Client: The target is the bacterial ethanolamine utilization protein EutN: MNSSVAIIKEIPLDGTKKGLIAVSKVDAPYGEGSDSVASIGISLSGDAKSPEWKVHIPLGNIDDVIAALQLIK

The starting antibody Fv, numbered sequentially along each chain, is: VH: EVQLVESGAEVKKPGSSVKVSCMASGGTFRNFALSWVRQAPGQGLEWMGGIIRVLDKINYAQKFQGRVTITADASTSTVYMELSSLRSEDTAVYYCARRYDDDGNVVDIFVMNVWGQGTTVTVSS VL: QSALTQPASLSGSPGQSITISCSGSSSDVDNFIDSSWYQQHPGKAPKLIIYDDSKRPSGVSDRLSGSKSGTTASLTISGLQAEDEADYYCSSLLLNNIIVFGGGTKLTVL

In silico complex, binder last:
């Protein structure tokens, strides 16, 4: 079973002409039955479907990640 | 080209409810996020709420919390908005609106590039 | 509650440039991450003209440009034409996926 990706938001990547931060929900990221995750991808080319880097964040960790990021602001 | 087609105009009495439908026509789409936006005569745009199906999330503007219900039927690509306990100030044009991109994977509810034609709801005694 | 403030009306002459401002007026707008702009002619549904602060959908004139600095978004229309006479609404996404619109600006081309 292939994973499915819904891109929730594309955020222009500061300091680049066409780079993007892509925030997505990914279902079945590791095969059928695997729990959905959030994905934060970095695309330098502007193609959010082919990020150079991405991380998967379990949905249960999202609040803690948000809180930590707010400390950096 | 994808279009949103809303149900016809309604005339309602105060205290009743109205349910407006919004059906996507043309093309195939599998995911959707859709907003309801109303506009009273001579007034500005007012977001009422929206649904992001892939996230199983429905959010309502605080002003309408408790009176508005948004539902969807994926088999018919139709979203419904029901507004209860109608008052004369609910007289407005009710729009549905969504994002559509050719690749079909972008579900961003905030960017609304496809709008229905609007449904006029008149609340009068 | 209105979280976004726009001037109620603006006017300009054909050929001029005008800028419509949209600024936050409450603490909720500290999360004003990006902006969209909509144009509405009388009797018509709104039309998206700017998203992600500065991007134009296909078919929107390059005379329309958007920008954001801090908590203020701006829509600039250069080379004003009669067809630009319309109502303009800014919009922002707030926390918890709540969308707000500004009060709207009626643009008159004299």
């Amino acid at each position: 079973m292939n994973s499915s990706v819904a891109i929730i938001k594309e955020i222009p990547l500061d300091g680049t002409k066409k780079g993007l931060i892509a925030v997505s929900k990914v279902d079945a990221p590791y095969g059928e039955g695997s729990d959905s995750v959030a994905s934060i991808g970095i695309s330098l080319s502007g193609d959010a479907k082919s990020p150079e880097w991405k991380v998967h964040i379990p949905l249960g960790n999202i609040d803690d990640v948000i809180a930590a990021l707010q400390l950096i602001k | 080209e994808v279009q949103l087609v809303e149900s016809g105009a309604e005339v309602k009495k105060p205290g009743s409810s109205v349910k407006v439908s919004c059906m996507a026509s043309g093309g195939t789409f599998r995911n959707f996020a859709l907003s309801w936006v109303r506009q009273a005569p001579g007034q500005g745009l007012e977001w009422m709420g929206g649904i992001i199906r892939v996230l199983d999330k429905i959010n309502y503007a605080q002003k309408f919390q408790g009176r508005v219900t948004i539902t969807a039927d994926a088999s018919t690509s139709t979203v419904y908005m029901e507004l209860s306990s109608l008052r004369s100030e609910d007289t407005a044009v009710y729009y549905c609106a969504r994002r559509y991109d050719d690749d079909g994977n972008v579900v961003d509810i905030f960017v609304m590039n496809v709008w229905g034609q609007g449904t006029t709801v008149t609340v009068s005694s | 509650q209105s979280a976004l403030t726009q001037p109620a009306s603006l006017s300009g002459s054909p050929g001029q440039s005008i800028t419509i401002s949209c600024s936050g007026s409450s603490s909720d707008v500290d999360n004003f991450i990006d902006s969209s702009w909509y144009q509405q002619h009388p009797g018509k549904a709104p039309k998206l003209i700017i998203y992600d602060d500065s991007k134009r959908p296909s078919g929107v004139s390059d005379r329309l440009s958007g920008s954001k600095s801090g908590t203020t978004a701006s829509l600039t229309i250069s080379g004003l034409q009669a067809e630009d006479e319309a109502d303009y609404y800014c919009s922002s996404l707030l926390l918890n996926n709540i969308i707000v619109f500004g009060g709207g600006t009626k643009l008159t081309v004299l």

Consultant: Every structure and every gain, loss or lack of change here is a computed estimate, not a measurement.

Client: The first variant swaps heavy-chain D to Q at position 103 and D to Y at position 108. What happens?

Consultant: Both aspartates sit in CDR-H3 and form salt bridges, D103 with target K49 and D108 with target K9. Predicted binding is reduced. The variant cannot be placed reliably, so its contacts are unknown, but removing negative charges that face lysines is a plausible cause.

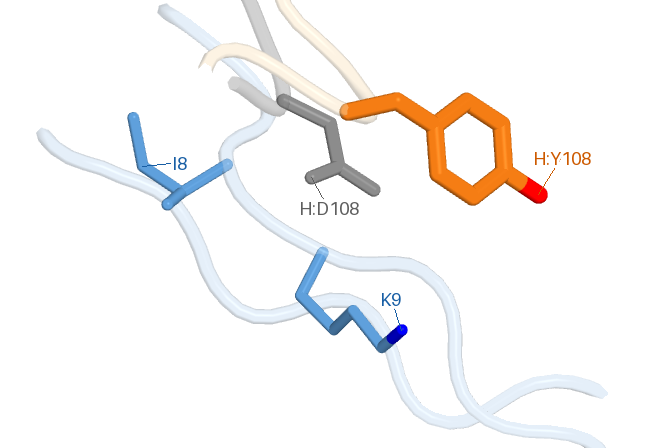
Heavy-chain D to Y at position 108 near target I8 and K9, with the old side chain gray, the new one orange and the target blue. Throughout, dashed lines are the polar contacts of just the one model drawn; the text follows the consensus of the predictions, so the two can differ.

Client: What about heavy-chain V to I at position 107 and D to W at position 108, with light-chain D to E at position 34?

Consultant: Heavy-chain V107 hydrogen-bonds to target I7, backbone to backbone, while heavy-chain D108 and light-chain D34, in CDR-L1, both pair with target K9. The modelled interaction gets weaker, with no dependable placement. Tryptophan cannot replace the lost charge, though any of the swaps could contribute.

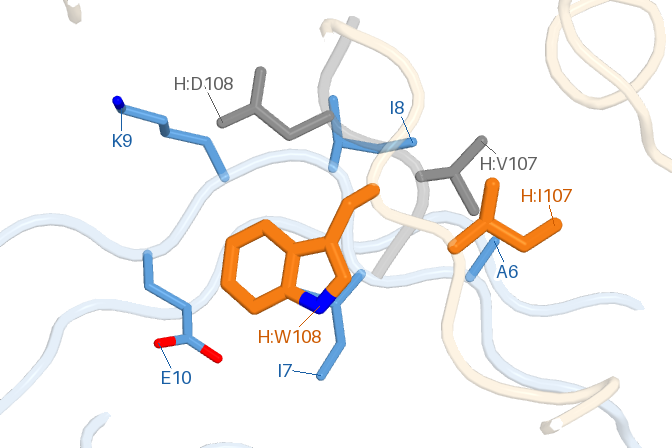
Heavy-chain V to I at position 107 and D to W at position 108, beside target residues A6 through E10.

Client: Suppose heavy-chain V to I at position 107 comes with N to T at position 105.

Consultant: Like V107, heavy-chain N105 bonds to the backbone of target I7, and it also rests against target K49. This variant comes out ahead in the prediction and becomes the running best. The backbone bonds persist, T105 now leans on target I7, and I107 reaches target A6. Heavy-chain D101 gains a salt bridge to target K49 as D103 loses its packing there, and heavy-chain D108 bonds to the target's I7 backbone but lies near the like-charged E10. Beta-branched threonine may suit this strand-like pairing, although the swaps are not separated here.

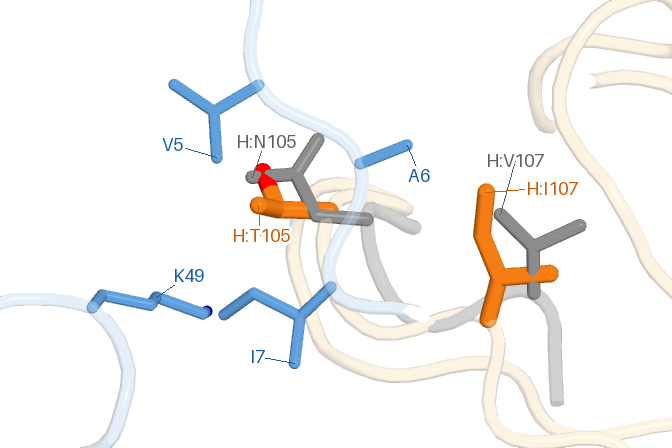
Heavy-chain N to T at position 105 and V to I at position 107, with target V5, A6, I7 and K49.

Client: Next come heavy-chain D to S at position 101, T to A at position 105 and I to L at position 109.

Consultant: D101 pairs with target K49, T105 holds target I7, and I109 only grazes target I8. The modelled interface deteriorates sharply, and no binding position is trustworthy. Losing both a charge and threonine's branched side chain may explain it.

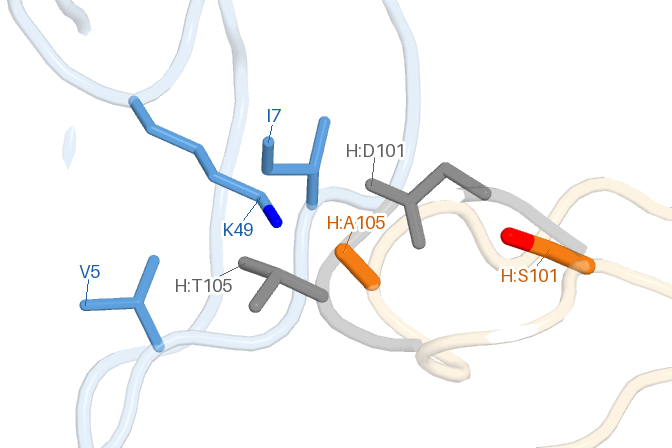
Heavy-chain T to A at position 105 and D to S at position 101, with target V5, I7 and K49.

Client: And heavy-chain I to V at position 107 and D to E at position 108, plus light-chain D to H at position 52?

Consultant: Heavy-chain I107 touches target A6 and I7. Heavy-chain D108 bonds to target I7 and bridges to K9, but it sits close to the negative target E10, as does light-chain D52 in CDR-L2. Predicted binding is improved, and all three swaps enter the running best.

Heavy-chain E108 keeps the K9 bridge, lies against target I8 and bonds to the backbone of E10, though it remains near that charge. Light-chain H52 also bonds to that backbone and contacts target E10 and P12. Heavy-chain V107 touches target I8, and T105 gains target V5. Longer reach at 108 and less repulsion at 52 are likely contributors.

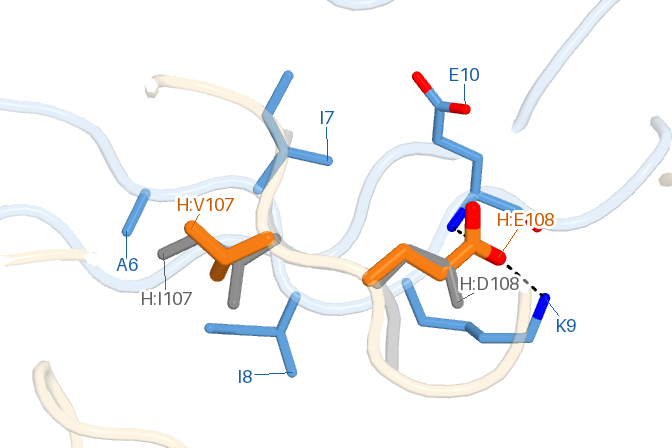
Heavy-chain D to E at position 108 and I to V at position 107, along target residues A6 through E10.

Client: What does light-chain F to Y at position 32 do alone?

Consultant: F32, in CDR-L1, has no lasting contact with the target. The variant is predicted to bind more tightly and takes over as the running best. Y32 makes no lasting contact either, but light-chain D30 gains a salt bridge to target K73, and light-chain D34 shifts its packing from target P12 to K9. The effect seems indirect, perhaps through the loop's shape.

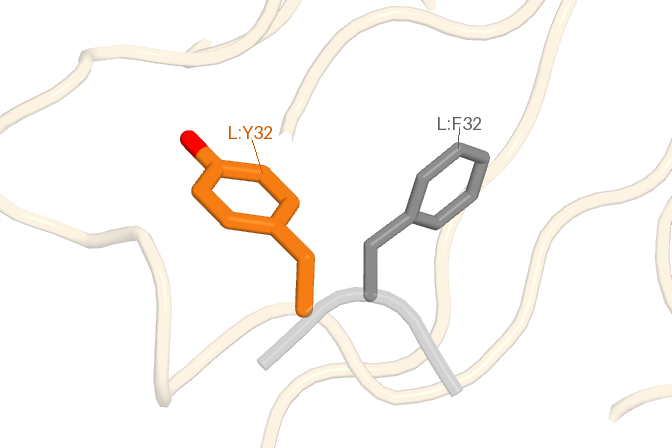
Light-chain F to Y at position 32, with no target residue near enough to draw.

Client: How about heavy-chain D to G at position 103 with light-chain H to V at position 52?

Consultant: Heavy-chain D103 bridges to target K49, and light-chain H52 meets target E10 and P12. The variant falls far behind in the prediction, with its placement uncertain. Glycine loses the charge and valine has no side-chain hydrogen bond to offer, so either could be responsible.

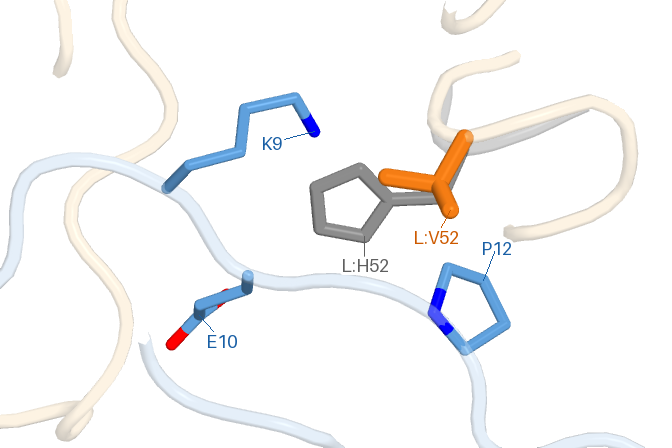
Light-chain H to V at position 52, laid onto the earlier design's pose beside target K9, E10 and P12.

Client: Then heavy-chain E to S at position 108 with light-chain L to P at position 93?

Consultant: Heavy-chain E108 lies along target I8 and pairs with K9, which light-chain L93 in CDR-L3 also touches. The modelled interaction gets much weaker, and no convincing complex emerges. Serine is short and neutral, and proline may distort its loop, so K9 probably loses support from both chains.

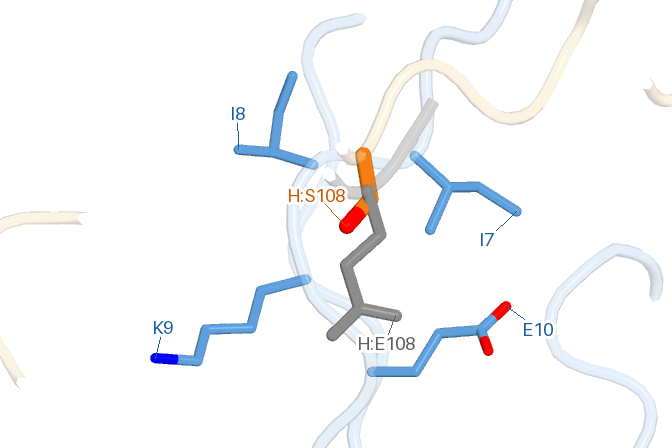
Heavy-chain E to S at position 108, beside target I7, I8, K9 and E10.

Client: What if the only swap is heavy-chain E to Q at position 108?

Consultant: E108 has the favorable charge of target K9 and the unfavorable one of target E10 nearby. Predicted binding is greatly reduced, leaving no reliable arrangement to inspect. Glutamine is nearly the same size but neutral, which suggests that attraction to K9 outweighs repulsion from E10.

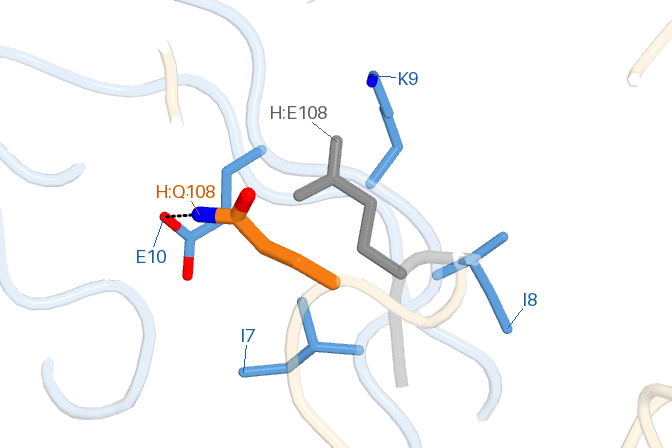
Heavy-chain E to Q at position 108, beside target I7, I8, K9 and E10.

Client: Consider heavy-chain D to A at position 103 and E to R at position 108, with light-chain D to E at position 30.

Consultant: Those acids pair with target K49, K9 and K73, respectively. The variant is predicted to bind far more weakly, and where it sits is unclear. Arginine would put a positive charge next to K9, and alanine cannot bridge to K49. The milder light-chain swap cannot be judged separately.

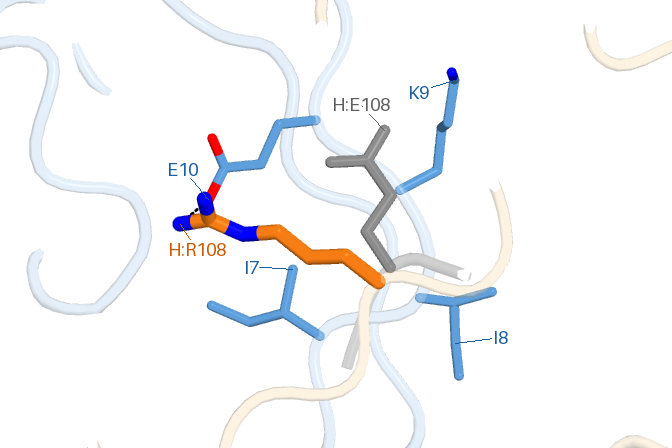
Heavy-chain E to R at position 108, beside target I7, I8, K9 and E10.

Client: What of heavy-chain L to V at position 55 and D to E at position 102, with light-chain K to E at position 55?

Consultant: Heavy-chain L55, in CDR-H2, nestles against target I8 and K25, and D102 bridges to target K49. Light-chain K55 just brushes target L20. The variant comes out behind in the prediction. Heavy-chain V55 keeps the same partners, but E102 loses its bridge, and light-chain E55 only skims target K17 and K18. Some packing appears elsewhere, while light-chain H52 loses its bond to target E10, and heavy-chain E108 and light-chain D34 lose packing. The lost polar contacts may outweigh the gains.

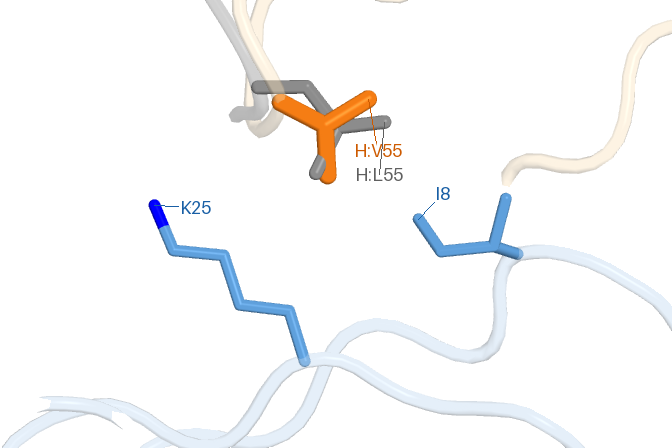
Heavy-chain L to V at position 55, with target I8 and K25.

Client: And heavy-chain T to N at position 105 by itself, restoring the starting residue?

Consultant: T105 touches target V5, I7 and K49 and bonds to the I7 backbone. The modelled interface deteriorates markedly. N105 keeps only the backbone bond, and the bridges from heavy-chain D102 to target K49 and light-chain D30 to target K73 disappear. Threonine's packing probably helps seat the whole loop.

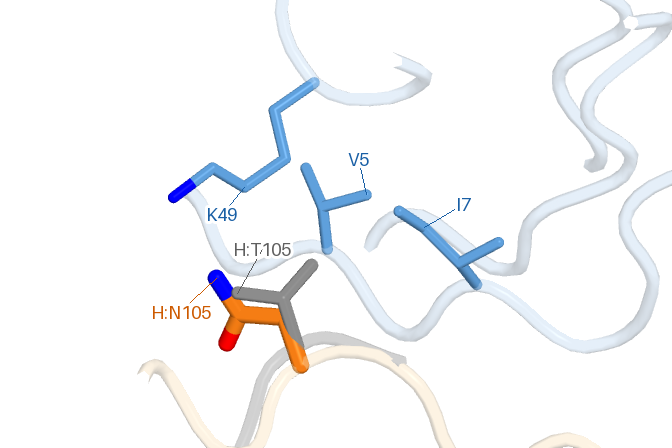
Heavy-chain T to N at position 105, with target V5, I7 and K49.

Client: How do heavy-chain L to I at position 55 and V to I at position 107 fare?

Consultant: L55 contacts target I8 and K25, and V107 bonds to the backbone of target I7. The modelled interaction gets weaker. Those contacts survive and I107 adds target A6 and I8, while light-chain D34 loses its packing against target K9. The contacts do not clearly explain the drop, and I107 has appeared in both gains and losses.

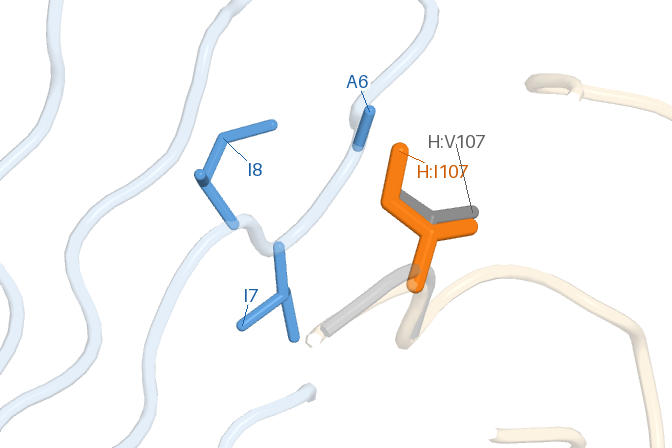
Heavy-chain V to I at position 107, with target A6, I7 and I8.

Client: Now heavy-chain R to N at position 99 and E to W at position 108.

Consultant: In CDR-H3, R99 forms a salt bridge with target E10, and E108 with target K9. Predicted binding is sharply reduced, without a credible docking position. These neighboring, oppositely charged target residues each lose a partner, which likely accounts for it.

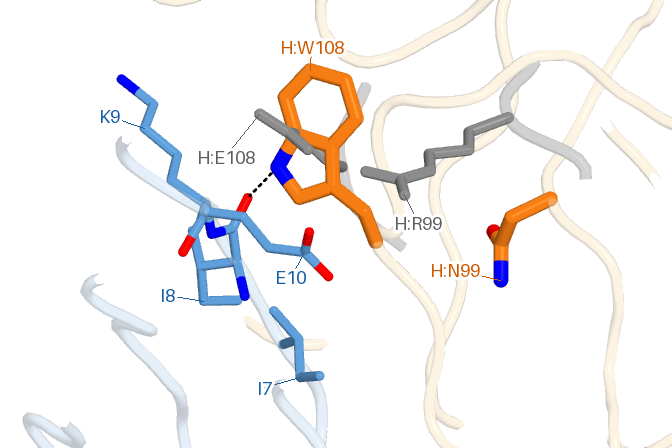
Heavy-chain E to W at position 108 and R to N at position 99, with target I7, I8, K9 and E10.

Client: What about light-chain H back to D at position 52, alone?

Consultant: H52 bonds to the backbone of target E10 and rests against E10 and P12. The variant is predicted to bind much more weakly and has no well-defined placement. Aspartate presumably restores the repulsion from E10 while giving up the ring's contacts.

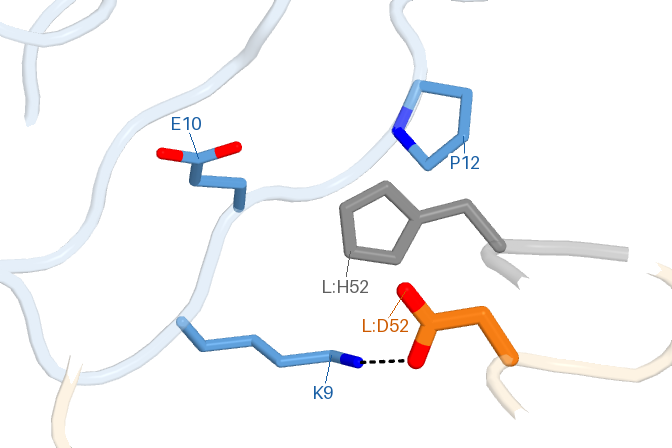
Light-chain H to D at position 52, with target K9, E10 and P12.

Client: And heavy-chain R to S at position 99 with light-chain K to R at position 55?

Consultant: Heavy-chain R99 pairs with target E10, while light-chain K55 hardly reaches target L20. This variant ends up far behind in the prediction. Light-chain R55 gains a bond to the backbone of target G46, but heavy-chain S99 has no stable contact. Heavy-chain D102 and light-chain D30 lose their bridges, and heavy-chain T105 loses target V5. Removing E10's partner is a likely cause, though it is not isolated.

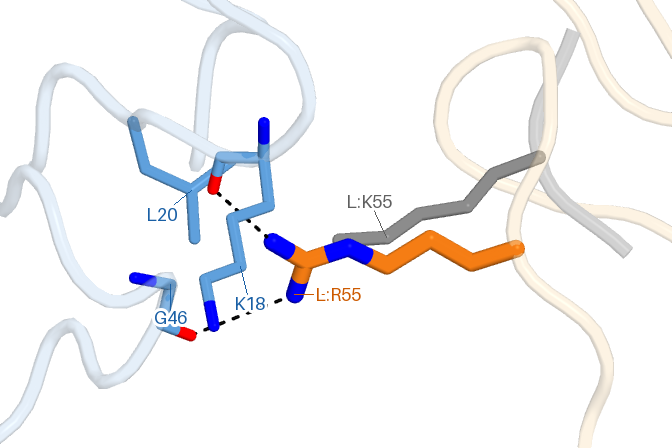
Light-chain K to R at position 55, with target K18, L20 and G46.

Client: Which design is best overall?

Consultant: The one with heavy-chain T105 and E108 and light-chain Y32 and H52, with heavy-chain position 107 back at valine. It is predicted to bind far more tightly than the start, with a confidently modelled interface: VH: EVQLVESGAEVKKPGSSVKVSCMASGGTFRNFALSWVRQAPGQGLEWMGGIIRVLDKINYAQKFQGRVTITADASTSTVYMELSSLRSEDTAVYYCARRYDDDGTVVEIFVMNVWGQGTTVTVSS VL: QSALTQPASLSGSPGQSITISCSGSSSDVDNYIDSSWYQQHPGKAPKLIIYHDSKRPSGVSDRLSGSKSGTTASLTISGLQAEDEADYYCSSLLLNNIIVFGGGTKLTVL

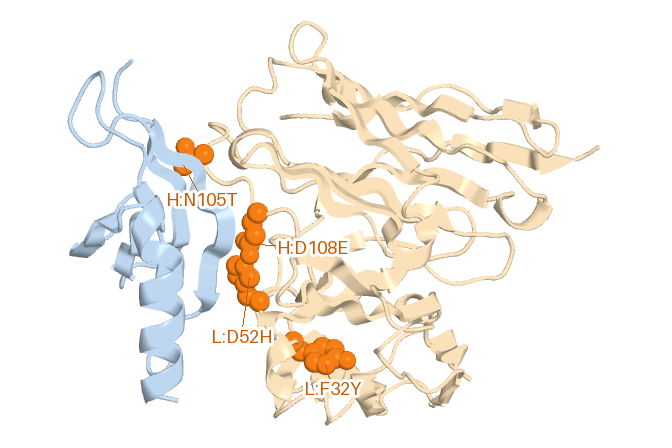
The whole final complex, target pale blue and binder pale orange, with side chains that differ from the start as orange spheres.

Client: So what does this target want from a binder?

Consultant: The predictions favor backbone pairing with target I7 through heavy-chain positions 105 and 107, with a small branched threonine at 105. Hydrophobic heavy-chain V54, L55 and V106 cover target A6, I8 and I7.

Around that strand, they favor matched charges: heavy-chain E108 and light-chain D34 for target K9, heavy-chain aspartates at 101 to 103 for target K49, light-chain D30 for target K73, and heavy-chain R99 for target E10. Light-chain position 52 does best with histidine's hydrogen-bonding ring, and light-chain Y32 seems to help indirectly.

They disfavor removing or reversing the charge at heavy-chain 108, asparagine at heavy-chain 105, and aspartate at light-chain 52. Stripping heavy-chain R99 or the acids facing target K49 also looks costly, though those swaps only appear alongside others.